# Tuning an antibody against a Leptospira DUF507 protein

The starting design is an antibody Fv whose heavy and light chains sit across a mostly helical surface of the target, a DUF507 family protein from Leptospira.

Target: MQMKLIQESKAILVQNLHLTNEDAIAVISKAIKKELTIRKTTLELLEISTLSERTSFVRAVVKHVKDQVMENPEWRSNQVERYIEKFYQTLHKIMNPDPER

Starting design: VH: EVQLVQSGAEVKKPGASVKVSCKASGYLFTSYRMHWVRQAPGQGLEWIGYIFLLFGTATYRRKFQGRVTMTADTSTSTVYMELSSLRSEDTAVYYCARTNDDSNALGYWGQGTLVTVSS VL: DVQVTQSPSSLSASVGDRVTITCRSSQSLLDIGGINDLSWYLHKPGKAPQLLIYEASNRASGVPDRFSGSGSGTDFTLTISSLQPEDFATYYCQQEFSKNYTFGQGTKVEIK

A model of the two together, with the target as the first chain:
């Protein structure tokens, strides 16, 4: 799960926000780890949780990613909100592959 | 299909406030920003601001800063725009608009809400 | 703030004419990804605005082939290759490069 979240979503950060591939992986990984620590949970437990809980987790991870991007002058963009929205849509889809369930 | 349905026309006196609603359907509500745009009689389109629904934060055109507030209720998929200290020049049709899927451009529009400010 | 200015403010043309409207930005609208953050809208009285062109040159869904957009950086053009009676409207450009999302002042197209 964690590798899938990173590998399928990192392209948005690399292509649109000037992160290197390595920096994108680090930013996403740090955000996921931070939020799992705060919630005292695992991705395995989140996979069997409610849609509401998985959605809340994705929103928090995306916020941690946005915060890291905005702290770095090299990665900031006047379009950051557009690309953060796309990043959220990607992660949400990975965490919730069948939203009707 | 994406739909944006706005509240009905309003008549207000100068100095009052107005709150216009925009109910969204047909998509994941928090995934897209919602803009507000107005057109006064005989005037062009004027951008007011947007709410970044993912985090509930808003950005307003400087002209409206301090008079406009944008909020959302995720349980009803509804965005609100409140404009205070109304003046006659605030008489306009107010539109909510959502970005299209592929860009920052405004691909989906509400039907518009006429706000009339008269003494 | 980024400002955009349209030219002309109004024009009259006959059915079948090629119509060209320009939009000039006070600063470049080319973003980091190589995308020009400029859109074009059609607006008729009593109706909501309709998106025609996004990112300078992409035609929105359902928009006829006679509408095209071009340009990059600061200078942009909307072209209607063969004007039709239903194309009587006011046209607006909008910049989406900065957070203030300003519209041009509009160009009214009248059928002779």

All structures and binding effects described here are computed predictions, not measurements. Residues are numbered sequentially along each chain, not by an antibody scheme.

The heavy chain's CDR-H1 and CDR-H2 loops lie along the target helix bearing E81, E85, Y88 and Q89, with CDR-H2 also reaching target R59 through K66. CDR-H3 and the light chain gather around target Q79 and R82, while CDR-L1 extends to target H18. Each mutant is compared with the parent sequence, meaning the best design so far.

## Light F97H

Light F97, in CDR-L3, hydrogen bonds through its backbone to target N78 and Q79. What happens with histidine?

Prediction: Binding is essentially unchanged, and the parent sequence stays. Light H97 bonds to target N78 but no longer to Q79, apparently an even trade.

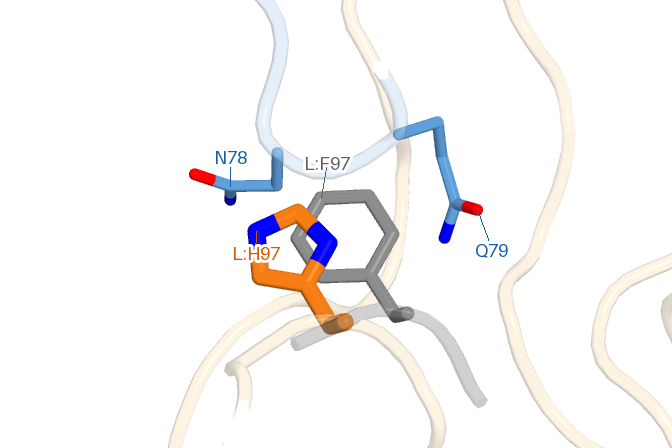
Light F97H near target N78 and Q79, with the old side chain gray, the new one orange and target residues blue. The close-ups each come from a single predicted structure, whose polar contacts are dashed; the text follows the consensus of the predictions, so the two can differ.

## Light G33N

Light G33, in CDR-L1, makes no lasting contact with the target. What does an asparagine do here?

Prediction: Predicted binding is improved, and G33N joins the parent sequence. Light N33 rests against target N16 and hydrogen bonds to its backbone, as well as to target H18 and Y83. An amide can both donate and accept hydrogen bonds, which probably suits this polar site.

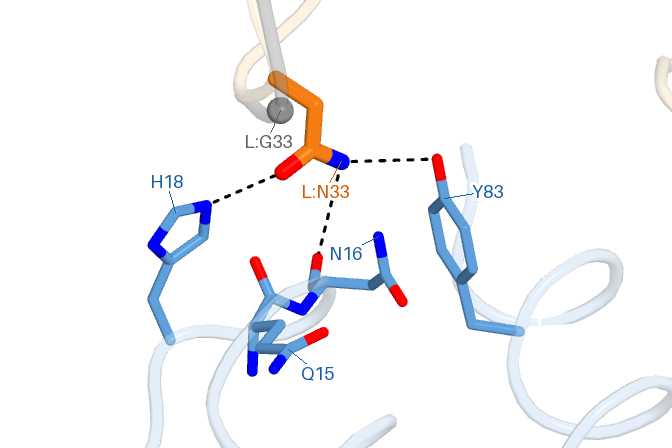
Light G33N with target Q15, N16, H18 and Y83.

## Heavy F52L and light N33Q

Heavy F52, in CDR-H2, lies against target E81 and E85, while light N33 bonds to target N16, H18 and Y83. How do leucine and a longer amide compare?

Prediction: The predicted effect is negative, so neither is kept. Heavy L52 still touches both glutamates, but light Q33 retains a hydrogen bond only to target N16. Glutamine may be too long for the network, although heavy Y50 also stops packing against target E81, and the two changes cannot be separated.

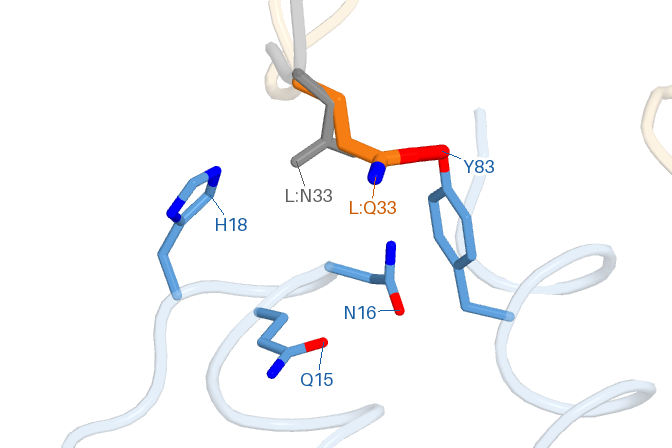
Light N33Q with target Q15, N16, H18 and Y83.

## Heavy L28V and S103R

Heavy L28, in CDR-H1, leans on target H92, and heavy S103, in CDR-H3, grazes target R82. What follows from valine and arginine?

Prediction: Predicted binding is about the same, and the parent sequence stands. Heavy V28 loses its hold on the target, heavy R103 only brushes target R82, and heavy D102 gains contact with target K86. Both changed positions may be peripheral, or their effects may cancel.

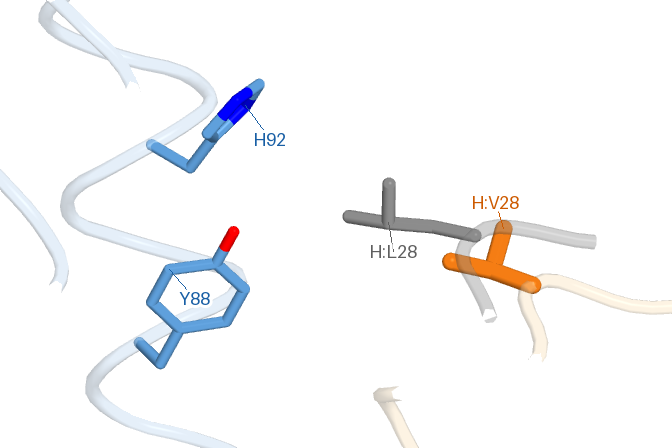
Heavy L28V with target Y88 and H92.

## Heavy R33E

Heavy R33, in CDR-H1, meets target E85 through packing, a backbone hydrogen bond and a salt bridge. What if its charge is reversed?

Prediction: Predicted affinity is far lower, and the change is dropped. The mutant cannot be placed reliably on the target, so its contacts are unknown. The likely cause is a lost salt bridge combined with repulsion from target E81 and E85.

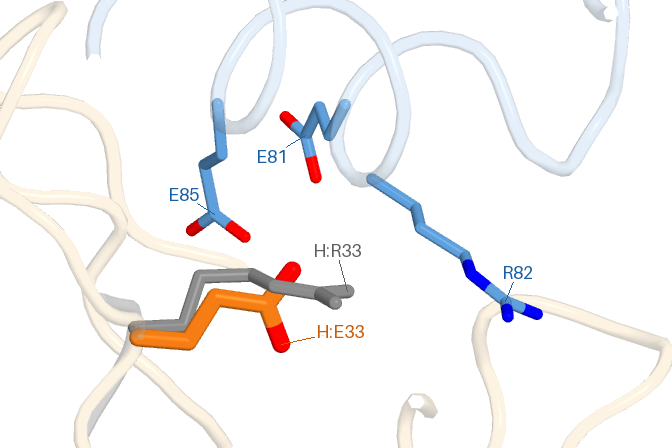
Heavy R33E, laid onto the parent's pose, with target E81, R82 and E85.

## Heavy F55Y

Heavy F55, in CDR-H2, nestles against target V62, K63 and K66. Does adding a hydroxyl matter?

Prediction: The change is predicted to be harmless, but is not adopted. Heavy Y55 hydrogen bonds to the backbone of target R59 and K63, while keeping only K63 of its three packing partners. The polar gains plausibly offset the lost packing.

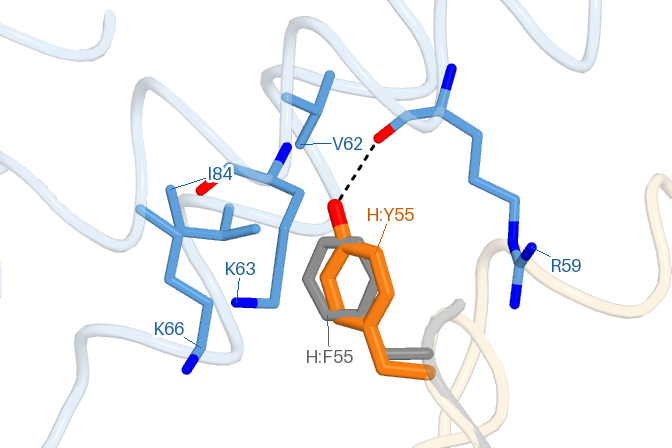
Heavy F55Y with target R59, V62, K63, K66 and I84.

## Heavy L28S

Heavy L28 touches target H92. How does a small, polar serine fare in its place?

Prediction: The predicted effect is neutral, and leucine stays. Heavy S28 has no stable contact, heavy T30 loses its hydrogen bond to target Y88, and heavy R33 picks up target R82. Together with the valine mutant, this suggests that the H92 contact contributes little.

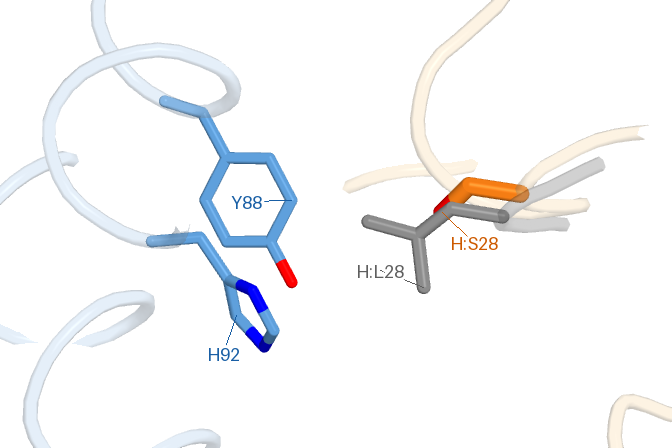
Heavy L28S with target Y88 and H92.

## Heavy S31G

Heavy S31, in CDR-H1, sits against target Q89 and bonds to it through the backbone. What happens without the side chain?

Prediction: Predicted affinity is higher, and S31G is carried forward. The backbone bond survives, heavy L28 and T30 now pack against target Y88, and heavy Y32 against target Q89. Glycine seems to let the loop settle closer to the helix.

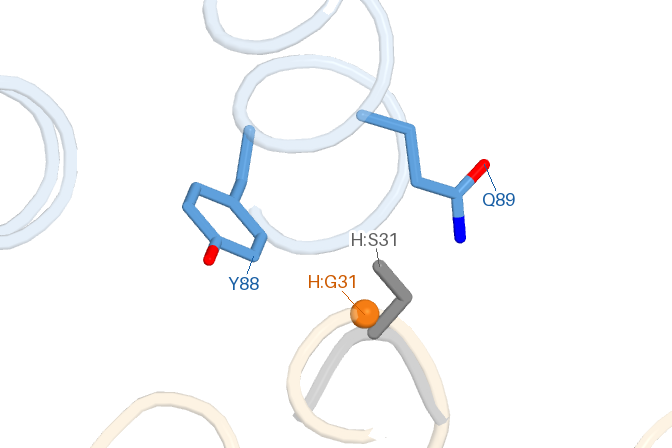
Heavy S31G with target Y88 and Q89.

## Heavy Y32E

Next along the loop, heavy Y32 rests on target Q89. What does glutamate do there?

Prediction: Predicted binding is sharply reduced, so tyrosine remains. Heavy E32 hydrogen bonds to target Q89 and heavy R33 gains a salt bridge to target E81, while heavy F55 loses target I84. These contacts hardly explain so large a drop. Losing the ring and partly burying a charge may both be costly.

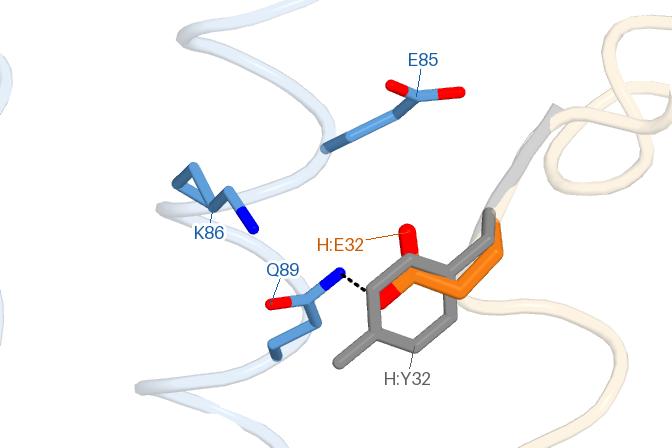
Heavy Y32E with target E85, K86 and Q89.

## Light N33Y

Light N33 links target N16, H18 and Y83 through hydrogen bonds. How does the site respond to tyrosine?

Prediction: This change is predicted to be harmful and is left behind. Light Y33 only skims target Q15, N16 and Y83. The bulky ring presumably cannot place its hydroxyl where the compact amide made its bonds.

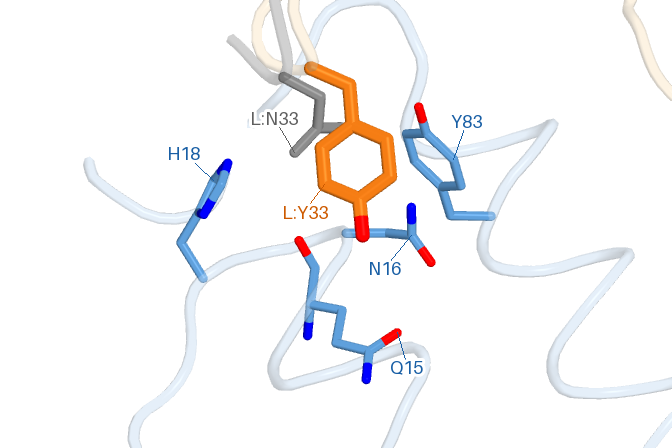
Light N33Y with target Q15, N16, H18 and Y83.

## Light F97L

Light F97 now lies against target N78, alongside its backbone bonds to N78 and Q79. Does leucine make a difference?

Prediction: Predicted binding is unchanged, and the parent sequence is retained. Light L97 keeps both backbone bonds without the packing. Since histidine is tolerated too, the identity of this side chain appears to matter little.

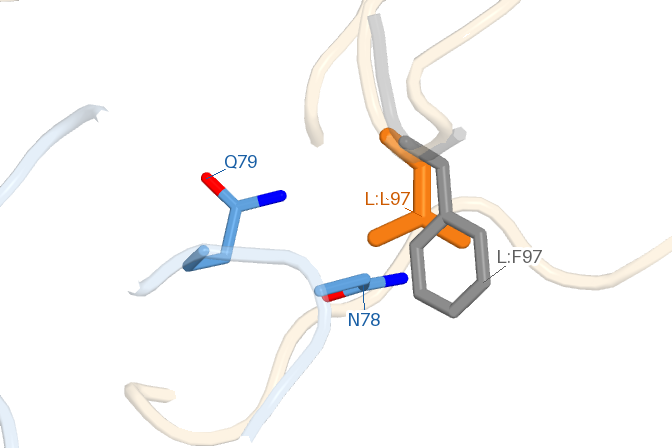
Light F97L with target N78 and Q79.

## Heavy Y50N and light N33G

Heavy Y50, in CDR-H2, hydrogen bonds to target E81, and light N33 to target N16, H18 and Y83. What if both shrink?

Prediction: Predicted affinity is lower, and the pair is discarded. Neither new residue holds a contact with the target. The earlier comparison of glycine and asparagine suggests that light N33G accounts for some of the loss, but the share of heavy Y50N is unknown.

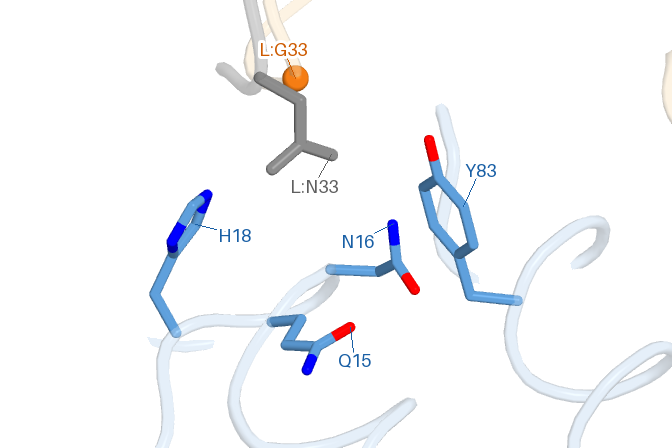
Light N33G with target Q15, N16, H18 and Y83.

## Heavy L54G

Heavy L54, in CDR-H2, fits against target R59 and Y88, with a backbone bond to R59. What does glycine do at this position?

Prediction: The predicted effect is strongly negative, and leucine is kept. The backbone bond persists, but the side-chain packing disappears. Heavy L28 and T30 also lose target Y88, with L28 shifting to target K93 and P99, while heavy F52 meets Y88 instead. The leucine probably organizes the packing of both loops around that tyrosine.

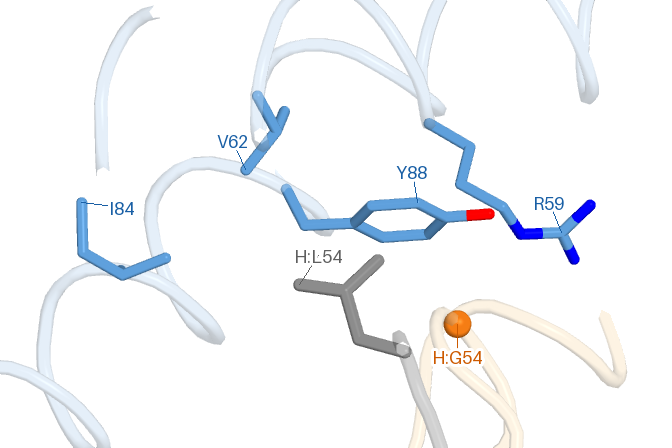
Heavy L54G with target R59, V62, I84 and Y88.

## Heavy N104R

Heavy N104, in CDR-H3, hydrogen bonds to target Q79. How does a long, positive arginine compare?

Prediction: Predicted binding is reduced, leaving the parent sequence in place. Heavy R104 presses against target R82, and heavy D102 loses its backbone bond to that residue. Repulsion between the arginines likely contributes, despite new links from light D31 to target R82 and Y83.

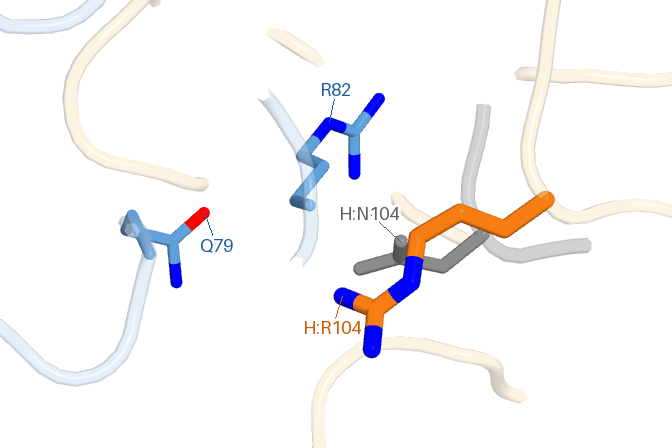
Heavy N104R with target Q79 and R82.

## Heavy T30L and light D37L

Heavy T30, in CDR-H1, touches and hydrogen bonds to target Y88. Light D37, in CDR-L1, forms a salt bridge with target R82. What happens when both become leucine?

Prediction: The pair is predicted to be helpful and enters the parent sequence. Heavy L30 packs against target R59 and Y88, light L37 meets target Q79, and heavy R33 adds a salt bridge to target E81. These gains seem to outweigh the lost polar bonds and a few neighboring contacts with target R59 and N16. Neither change is tested alone, so neither can take the credit.

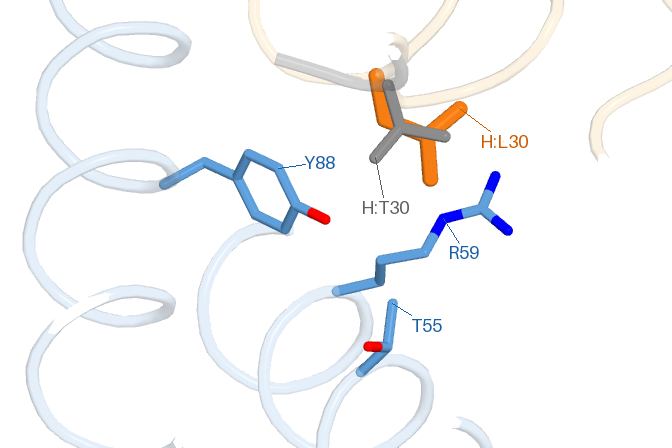
Heavy T30L with target T55, R59 and Y88.

## Heavy G31T

Heavy G31 holds target Q89 through a backbone hydrogen bond. What does threonine bring?

Prediction: Predicted affinity is lower, so glycine stays. Heavy T31 touches target Q89 but loses the bond, heavy L28 lets go of target Y88 and Q89, and heavy Y32 also loses Q89. As with serine, a side chain here may prop the loop away from the helix.

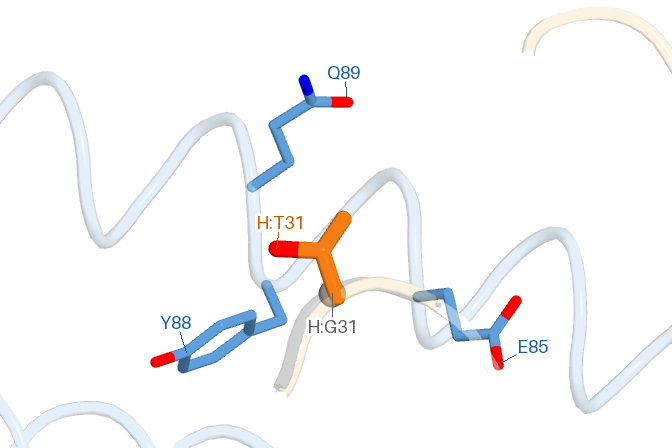
Heavy G31T with target E85, Y88 and Q89.

## The resulting design

The best design carries heavy T30L and S31G with light G33N and D37L. Its predicted binding is greatly improved over the start, and its interface is modelled with confidence.

Final design: VH: EVQLVQSGAEVKKPGASVKVSCKASGYLFLGYRMHWVRQAPGQGLEWIGYIFLLFGTATYRRKFQGRVTMTADTSTSTVYMELSSLRSEDTAVYYCARTNDDSNALGYWGQGTLVTVSS VL: DVQVTQSPSSLSASVGDRVTITCRSSQSLLDINGINLLSWYLHKPGKAPQLLIYEASNRASGVPDRFSGSGSGTDFTLTISSLQPEDFATYYCQQEFSKNYTFGQGTKVEIK

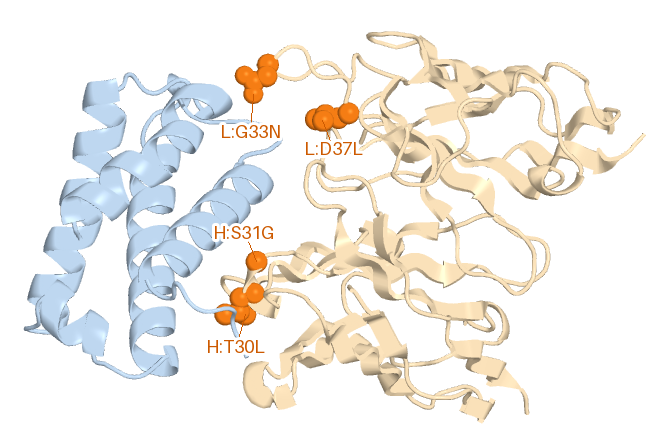
The whole final complex, with the target pale blue, the binder pale orange and side chains that differ from the start as orange spheres.

## What this target wants from a binder

The predictions favor close packing around target Y88 and Q89. That means leucine at heavy 54, tyrosine at heavy 32 and glycine at heavy 31, which appears to make room for its neighbors. Leucines at heavy 30 and light 37 are favored as a pair, and either phenylalanine or tyrosine serves at heavy 55.

At the polar sites, the predictions favor arginine at heavy 33, facing target E81 and E85, and a short amide at light 33, bridging target N16, H18 and Y83. Neutral asparagine suits heavy 104, beside target Q79 and R82. Heavy 28 and light 97 tolerate the alternatives tried.

The largest predicted penalties come from glutamate at heavy 32 or 33 and from removing the side chain at heavy 54. The predictions also argue against arginine at heavy 104, serine or threonine at heavy 31, and tyrosine or glycine at light 33.